# Mutating a minibinder against an IclR family regulator

The target is an IclR family transcriptional regulator from Alcaligenaceae.

Target sequence: MRRALGLLRVLAQHQEDGLDLQGVMNATGLERSTAHRLLSCLLEEQFAERDSSTRRYRLGVDSMQLGFAALRRTPLLDALRPFAQKLARLSGDTVFLVIRQGDYALCLLREAGSFPVKVFTIDQGERRLLGVGAGGLALMASLPDEDISALYARHAASYAQIGVSSSALMKAVKQTRATGHAEIVDTITPGVSGVGVAFPVSELTWVAFSFGAISSRLDAPRRAEMGALLHAECLAWARDYLGDA

Starting binder sequence: MKEYSEEFLKNLKEVKEIAEKFKKSGGTVTPELVSKEDGKDEPSYVFYLINKNGQRFVIQVDLR

Here is the predicted structure of the unmutated complex.
Amino acid sequence: MRRALGLLRVLAQHQEDGLDLQGVMNATGLERSTAHRLLSCLLEEQFAERDSSTRRYRLGVDSMQLGFAALRRTPLLDALRPFAQKLARLSGDTVFLVIRQGDYALCLLREAGSFPVKVFTIDQGERRLLGVGAGGLALMASLPDEDISALYARHAASYAQIGVSSSALMKAVKQTRATGHAEIVDTITPGVSGVGVAFPVSELTWVAFSFGAISSRLDAPRRAEMGALLHAECLAWARDYLGDA
Amino acid sequence: MKEYSEEFLKNLKEVKEIAEKFKKSGGTVTPELVSKEDGKDEPSYVFYLINKNGQRFVIQVDLR
């Protein structure tokens, strides 16, 4: 069972491009016969699909249904949703919750605030490379520098396409560590900014909350204020959550 | 409903300026006046933004 679950995680990490059989073997360390047998089972159960033209494997429709079911209710989401709603009420801004999933931030929740101009930069179930959004930058800042460098190298073409250089990313990471919160200002979407804070919810699981708003609202004084608020609230929440576990 | 508030018009103007900058940077912008789904009565003016990398964003301006 662990090998089949590990294979699902590998497919999820490569969902955009998919993996052929050799790619699956390389990523999992499985022998060819074992990888093929497990993939055949996942195909039969519709947790995986194979593109007939490329022969590449991806997550299938039953994996999608599991994801939707989990997004409706999980112990983690049940605990975090009231907190996300509190943050949206306190700020008036859109609040995003992301979870680290390998090299990506996956959006788990989105809560709109009361401010009449609402920004939705990522939808529930979507993902972005770490360092692209404020929550993902906060998650990246929790990693050792060597892990950040390796992550960048794995996706160098994608980061270049977005206009994010290795040096700019490392500068943003250092700034995030120094202030306790991440900021994204106009870089991904002109006129849109965000602040974010990452924190652990278990020994292995990290999440981040972020605020997103138009840049005229989320100006430098407000980013400092909201970043400090988010930092204090997330640390307190995480301390209580981990103490209760 | 036919007359828009001063606040809405100000906000709409600002978001239109953001949308124009986004379009000039190589993105696409699709504006839409959306009647409420799911029991909301107030309409919104919604801007669907797609950058040249295919990433999607939404900026929504509520009538208030």
């Amino acid at each position: 069972m662990r090998r089949a679950l590990g294979l699902l995680r590998v497919l999820a990490q490569h969902q955009e491009d998919g993996l052929d059989l050799q790619g699956v073997m390389n990523a999992t360390g499985l022998e060819r016969s074992t990888a093929h047998r497990l993939l055949s089972c996942l195909l039969e159960e519709q947790f995986a699909e194979r593109d007939s033209s490329t022969r590449r494997y991806r997550l299938g429709v039953d994996s999608m249904q599991l994801g939707f079911a989990a997004l409706r209710r999980t112990p983690l989401l049940d605990a975090l949703r009231p907190f996300a709603q509190k943050l949206a009420r306190l700020s008036g801004d859109t609040v995003f919750l992301v979870i680290r999933q390998g090299d990506y931030a996956l959006c788990l929740l989105r809560e709109a605030g009361s401010f009449p101009v609402k920004v939705f930069t990522i939808d529930q179930g979507e993902r972005r490379l770490l360092g692209v959004g404020a929550g993902g930058l906060a998650l990246m800042a929790s990693l050792p520098d060597e892990d950040i460098s390796a992550l960048y190298a794995r996706h160098a073409a994608s980061y270049a396409q977005i206009g994010v250089s290795s040096s700019a990313l490392m500068k943003a990471v250092k700034q995030t560590r120094a202030t306790g919160h991440a900021e994204i200002v106009d870089t991904i979407t002109p006129g849109v900014s965000g602040v974010g804070v990452a924190f652990p919810v278990s020994e292995l699981t990290w999440v981040a909350f972020s605020f997103g708003a138009i840049s005229s609202r989320l100006d430098a004084p407000r980013r400092a204020e909201m970043g400090a608020l988010l930092h204090a609230e997330c640390l307190a929440w995480a301390r209580d959550y981990l103490g209760d576990a | 409903m036919k007359e828009y508030s001063e606040e809405f018009l100000k906000n709409l103007k600002e978001v239109k300026e953001i949308a124009e900058k986004f379009k000039k940077s190589g993105g696409t912008v699709t504006p839409e006046l959306v009647s409420k789904e799911d029991g909301k009565d107030e309409p919104s003016y919604v801007f669907y933004l797609i950058n040249k990398n295919g990433q999607r964003f939404v900026i929504q301006v509520d009538l208030r």

Every structure and outcome here comes from computational prediction, not from an assay.

## Candidate 1: p.Asn11Ile + p.Ile18His + p.Phe22Ser

Benchmarked against the starting baseline, this variant ranks far lower for predicted binding. All three mutations lie in the binder's first helix. Ile11 extends its contact from target Val117 to Phe115 and Ile214. His18 gains a hydrogen bond to the backbone of target Pro190 but gives up Ile214, and Ser22 loses the phenylalanine's contact with target Thr189. The lost nonpolar contacts may outweigh the gains.

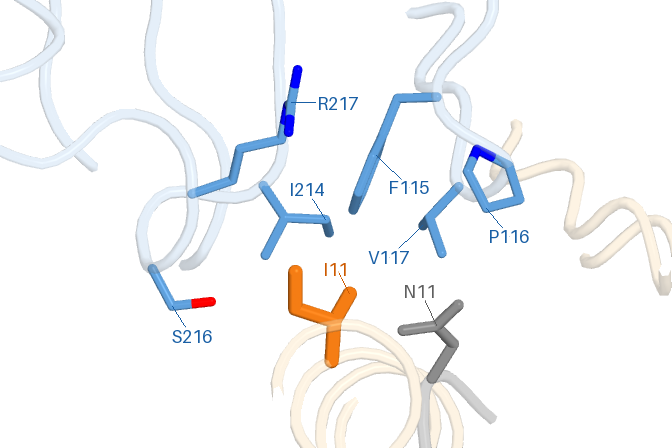
The p.Asn11Ile site, with the old side chain in gray, the new one in orange and target residues, including Phe115, Val117 and Ile214, in blue. The close-ups each come from a single predicted structure, whose polar contacts are dashed; a bond that most other predictions lack is treated as absent in the text.

## Candidate 2: p.Val15Arg + p.Phe57Gln + p.Gln60Ala + p.Asp62Val

Predicted binding under these mutations is severely impaired, and the complex cannot be modelled reliably. In the baseline, the binder's third strand pairs with the target backbone, partly through Gln60 and Asp62. Its Phe57 rests against target Thr121 and Ile188, while Asp62 forms a salt bridge with target Lys118. Removing both ring and charge plausibly hurts, as might placing arginine on the helix near nonpolar target Val117.

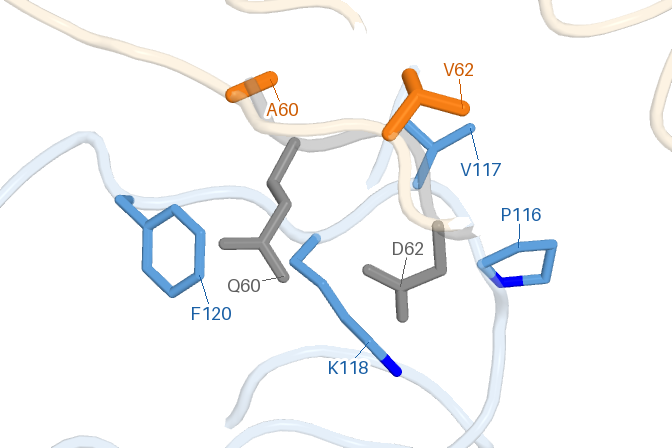
p.Gln60Ala and p.Asp62Val beside target Pro116, Val117, Lys118 and Phe120.

## Candidate 3: p.Lys21Arg + p.Ser25Glu + p.Val58Ile

Grafting these mutations onto the baseline leaves its predicted grip essentially unchanged, so they are not kept. On the helix, Arg21 makes fuller contact with target Pro190, which Glu25 only grazes, as serine did. Ile58, branched and nonpolar like valine, preserves both backbone and side-chain contacts with target Phe120.

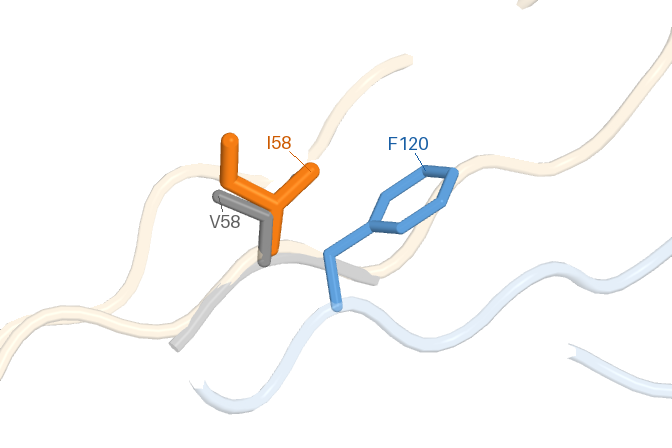
p.Val58Ile next to target Phe120.

## Candidate 4: p.Arg56Glu + p.Val58Ala + p.Val61Leu

Bottom line on this third-strand trio: poorer predicted binding. Glu56 loses the backbone hydrogen bond that arginine made with target Arg128, and neighboring Phe57 parts from target Ile188. Ala58 still meets target Phe120, though with less surface to offer, and Leu61 remains marginal to the interface. The strand's first residues may be seated less well.

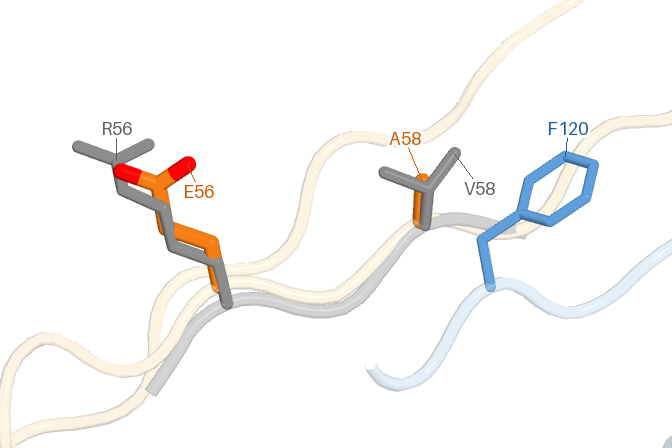
p.Val58Ala and p.Arg56Glu, shown with target Phe120.

## Candidate 5: p.Arg56Lys + p.Ile59Tyr + p.Gln60Tyr

This set is evaluated for its predicted effect on binding, and the call is strongly unfavorable, with no dependable placement on the target. Lys56 keeps its charge, but the tyrosines add considerable bulk to the pairing strand. Ile59 lay close to target Val117, Lys118 and Val192, and Gln60 lay against target Phe120, so crowding is one possible cause.

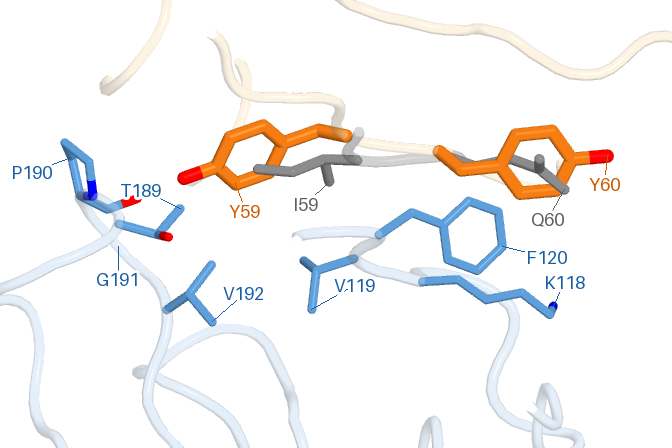
p.Ile59Tyr and p.Gln60Tyr near target Lys118, Val119, Phe120 and Val192.

## Candidate 6: p.Glu7Lys + p.Ile18Gln + p.Leu49Val + p.Val58Ala

Compared with the baseline, this variant ranks far lower for predicted binding. Like histidine earlier, Gln18 trades contact with target Ile214 for a hydrogen bond to the Pro190 backbone, suggesting that polarity is a poor substitute here. Ala58 again offers target Phe120 less surface. Binder positions 7 and 49 have little or no target contact, though Val49 could affect the fold.

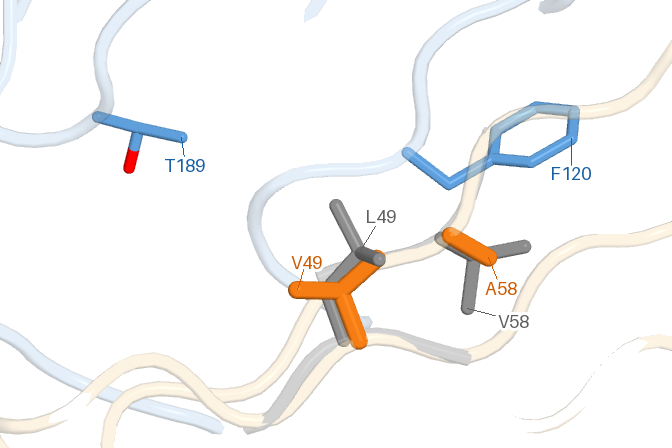
p.Val58Ala and p.Leu49Val, shown with target Phe120 and Thr189.

## Candidate 7: p.Val15Phe + p.Ile18Met + p.Val58Arg + p.Gln60Tyr

Binding under these mutations is predicted to be greatly impaired. Met18 retains isoleucine's contacts with target Gly191 and Ile214, while Phe15 loses a faint one with target Val117. Tyr60 keeps glutamine's partners. Arg58 keeps its backbone pairing but no longer lies against target Phe120, perhaps because a long, charged side chain suits that ring poorly. A new salt bridge from binder Lys21 to target Asp186 does not compensate.

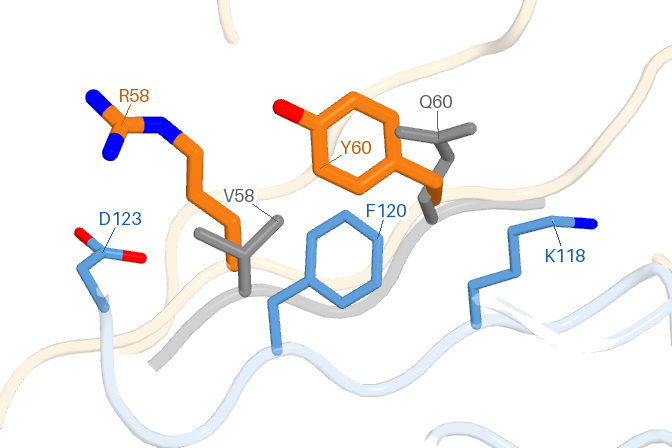
p.Gln60Tyr and p.Val58Arg near target Lys118, Phe120 and Asp123.

## Candidate 8: p.Glu14Val + p.Gln60Tyr + p.Asp62Gln

Adding these mutations to the baseline loosens its predicted grip. Val14, on the helix, cannot make glutamate's hydrogen bond to target Ser216. Gln62 reduces the salt bridge with target Lys118 to a neutral hydrogen bond, and Tyr60 loses side-chain contact with target Phe120. Both strand positions keep their backbone pairing, which suggests that pairing alone is insufficient.

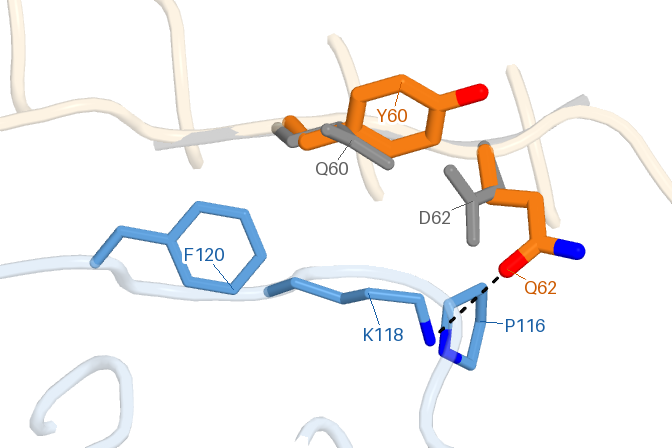
p.Gln60Tyr and p.Asp62Gln beside target Pro116, Lys118 and Phe120.

## Candidate 9: p.Phe22Val + p.Asn51Thr + p.Gln55Glu + p.Val58Ile

Bottom line on these four: improved predicted binding, and all enter the baseline. Where Gln55 only brushed target Arg128, Glu55 forms a salt bridge with it and contacts target Ile188. The smaller Val22 meets target Pro190 instead of Thr189, and second-strand Thr51 edges toward the same loop. Binder Phe57 exchanges target Ile188 for Thr189, Pro190 and Val192, while Ile58 retains Phe120. A closer fit around this loop may explain the gain, but no single mutation can be credited.

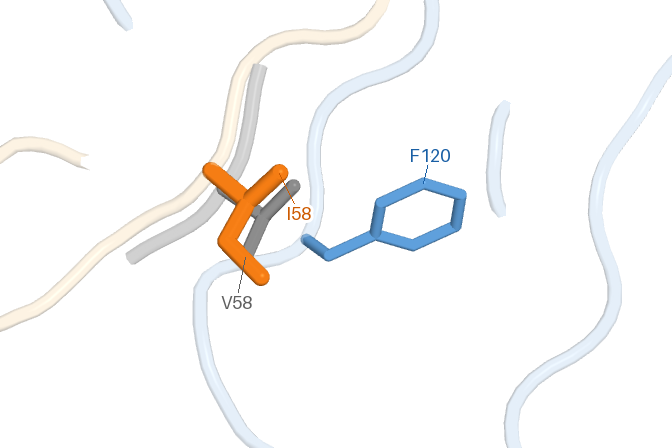
p.Val58Ile against target Phe120.

## Candidate 10: p.Lys21Arg + p.Leu33Phe + p.Leu63Val

On evaluation of predicted binding, the call is favorable, and all three mutations join the baseline. Lys21 had no stable partner, whereas Arg21 forms a salt bridge with target Asp186. Binder Arg56 meanwhile loses one with target Glu126. Phe33 and Val63 do not engage the target, so any contribution would be indirect. Arg21 also appeared in the neutral third candidate, so its value may depend on context.

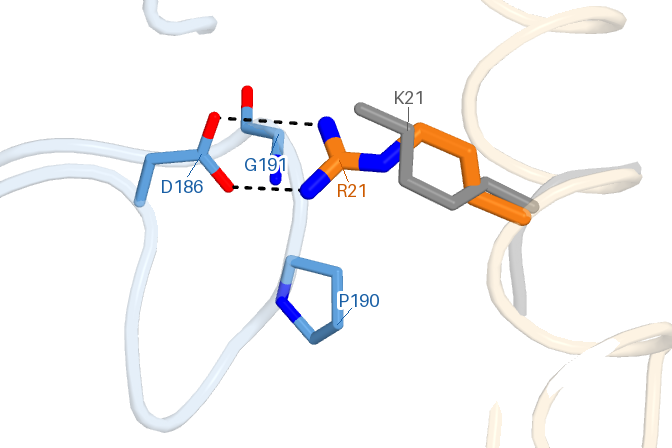
p.Lys21Arg near target Asp186, Pro190 and Gly191.

## Candidate 11: p.Glu3Lys + p.Glu37Asp + p.Glu55Ile + p.Ile58Thr

Set against the new baseline, this variant ranks about equally for predicted binding and is not adopted. Ile55 loses target Arg128 and Ile162 but keeps Ile188, while binder Arg56 gains a backbone hydrogen bond to Arg128. The salt bridge from position 55 therefore looks dispensable here. Thr58, branched like isoleucine, holds its contacts with target Phe120. The two loop mutations make no lasting target contact.

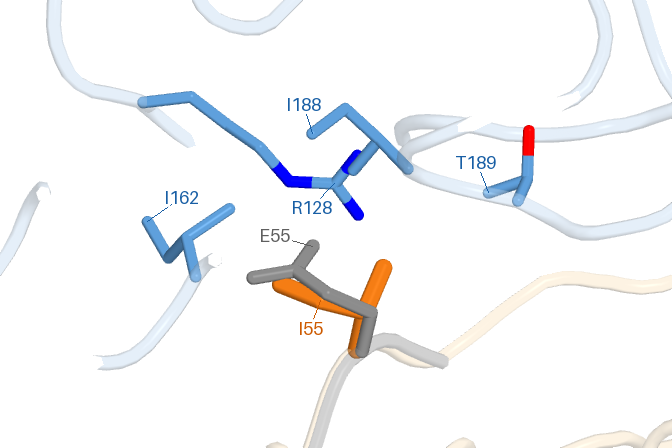
p.Glu55Ile among target Arg128, Ile162, Ile188 and Thr189.

## Candidate 12: p.Glu14Arg + p.Asn53Tyr + p.Val61Phe

Predicted binding under these mutations is impaired. Arg14 still touches target Ile214 and Ser216 but lacks the hydrogen bond to the serine. In a binder loop, Tyr53 keeps target Ile162 yet loses the hydrogen bond to the Gln161 backbone. Phe61 gains contact with target Val117, while binder Ile59 loses Ile214. The added bulk apparently fails to replace well-placed polar contacts.

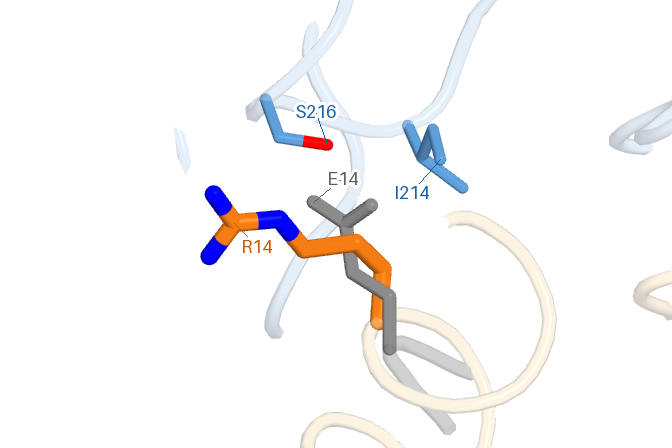
p.Glu14Arg beside target Ile214 and Ser216.

## Candidate 13: p.Ile58Glu + p.Ile59Val + p.Val61Asp

Grafting this trio onto the baseline greatly loosens its predicted grip, leaving no trustworthy bound structure. Two acids replace nonpolar strand residues that lay against target Phe120 and near target Pro116 and Val117. Burying charge is generally costly and may be responsible. Val59 also shortens a side chain that reached target Ile214.

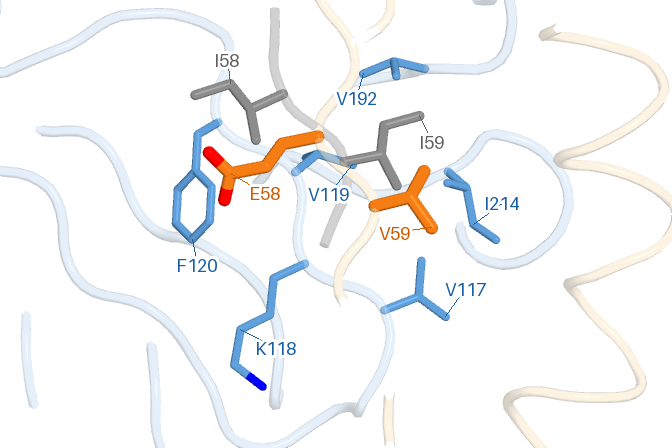
p.Ile58Glu and p.Ile59Val laid onto the baseline's pose, near target Val117, Phe120, Val192 and Ile214.

## Candidate 14: p.Arg56Gln + p.Gln60Val + p.Asp62Pro + p.Arg64Asn

Bottom line on this set: much poorer predicted binding. Proline has neither a backbone NH nor a charge, and Pro62 loses both the pairing with target Pro116 and the salt bridge with target Lys118. That is the likeliest cause, since Val60 keeps its pairing and adds contacts with target Lys118 and Phe120. Binder positions 56 and 64 had only glancing contacts to lose.

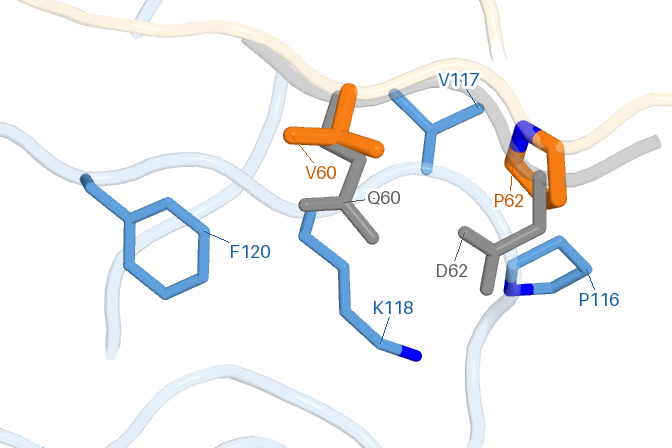
p.Gln60Val and p.Asp62Pro along target Pro116, Val117, Lys118 and Phe120.

## Candidate 15: p.Lys2Arg + p.Lys16Leu + p.Leu49Met

These mutations are evaluated for predicted binding, and the call is neutral, so the baseline stands. They sit in the binder's opening loop, helix and second strand, and none engages the target before or after. A new hydrogen bond from binder Arg64 to the backbone of target Ser114 brings no evident benefit.

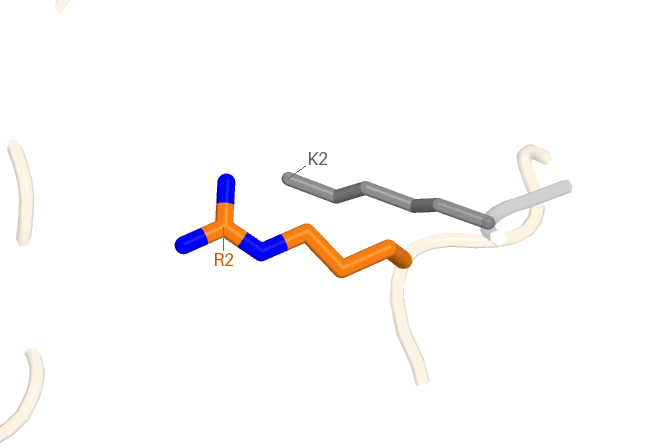
p.Lys2Arg, with no target residue close enough to be drawn.

## Candidate 16: p.Glu14Ser + p.Gln60Trp + p.Arg64Phe

Benchmarked against the baseline, this variant ranks lower for predicted binding. Ser14 preserves the hydrogen bond to target Ser216 but loses Ile214, so glutamate's length may matter as well as its polarity. Trp60 gains contact with target Phe120, and terminal Phe64 with target Pro116. With these gains, the contacts alone do not clearly explain the decline.

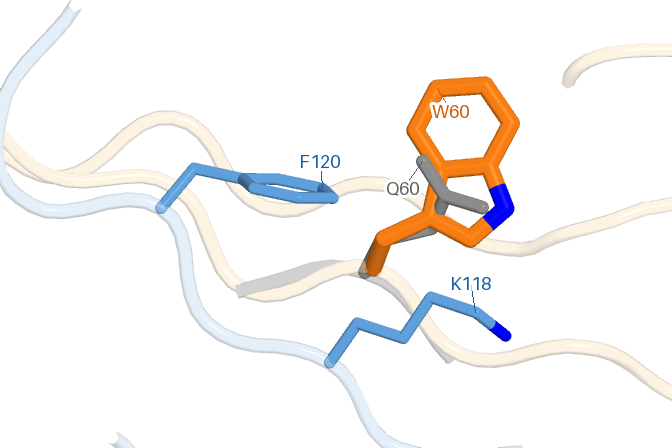
p.Gln60Trp beside target Lys118 and Phe120.

## Candidate 17: p.Lys23Val + p.Ser25Glu + p.Val46Leu

Predicted binding under these mutations is preserved, and the baseline stays. Val23 on the helix and Leu46 on the second strand remain out of target contact, and Glu25 merely skims target Pro190. Such peripheral positions appear tolerant.

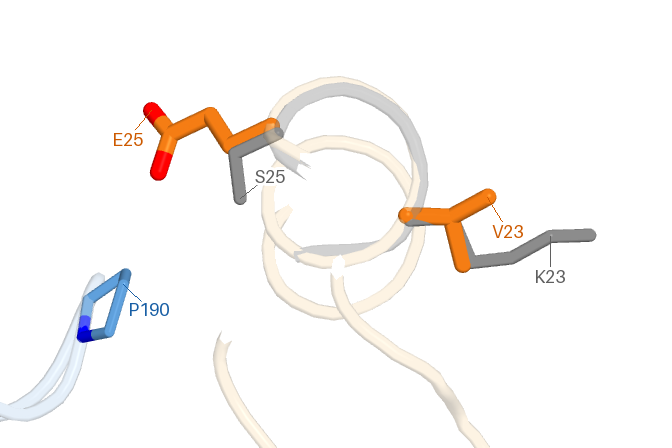
p.Ser25Glu and p.Lys23Val, shown with target Pro190.

## Candidate 18: p.Tyr4Phe + p.Arg21Lys + p.Glu55Met + p.Arg64Gln

Introducing this set leaves the baseline's predicted grip about the same, and it is not carried forward. Lys21 loses the salt bridge with target Asp186. Met55 loses the one with target Arg128, although it still lies against that residue, Ile162 and Ile188. Phe4 stays off the interface, while Gln64 gains target Pro116 and binder Ile59 gains target Val192. Either these contacts compensate or the two bridges contribute little.

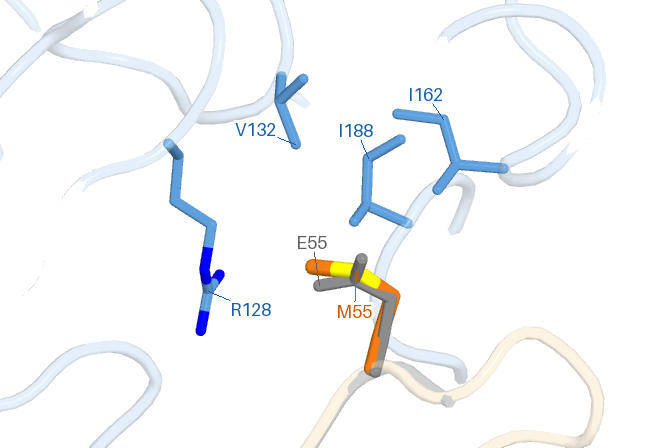
p.Glu55Met among target Arg128, Val132, Ile162 and Ile188.

## The final design

Candidate 10 is the best overall, with a confidently modelled interface and better predicted binding than the start. It carries p.Lys21Arg + p.Phe22Val + p.Leu33Phe + p.Asn51Thr + p.Gln55Glu + p.Val58Ile + p.Leu63Val.

Final binder sequence: MKEYSEEFLKNLKEVKEIAERVKKSGGTVTPEFVSKEDGKDEPSYVFYLITKNGERFIIQVDVR

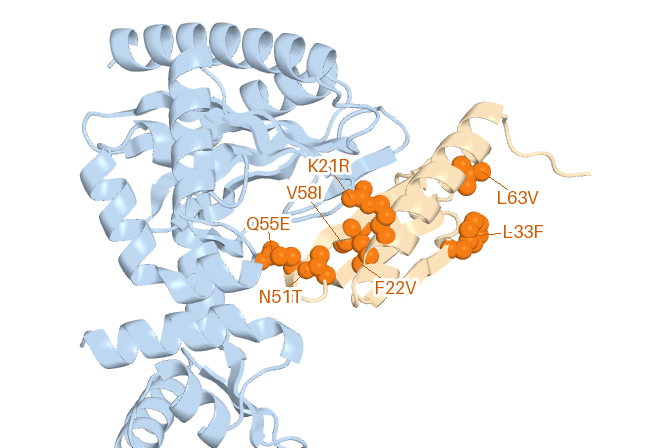
The final complex, with the target in pale blue, the binder in pale orange and side chains that differ from the start as orange spheres.

## What this target wants from a binder

Because mutations were always combined, these preferences are inferences. The predictions favor a strand whose positions 58, 60 and 62 pair with the backbone of target Phe120, Lys118 and Pro116. They favor a compact, branched residue at 58 (Val, Ile or Thr), Gln at 60, and Asp at 62 opposite the lysine. Phe57 supplies a ring against target Thr121, Thr189, Pro190 and Val192, and Ile59 reaches target Ile214.

On the helix, the predictions favor Glu14 for both target Ser216 and Ile214, nonpolar Ile18 against Gly191 and Ile214, and Val22 beside Pro190. Loop residue Asn53 adds a hydrogen bond to the backbone of target Gln161. The salt bridges from Arg21 and Glu55 appear optional, and position 55 also accepts Ile or Met against target Ile188.

The changes to avoid are those seen only in candidates with poorer predicted binding: charge or alanine at 58, aromatic bulk at 59 to 61, polar residues at 18 or 57, and replacement of Glu14 or Asp62, especially a proline that interrupts the strand pairing.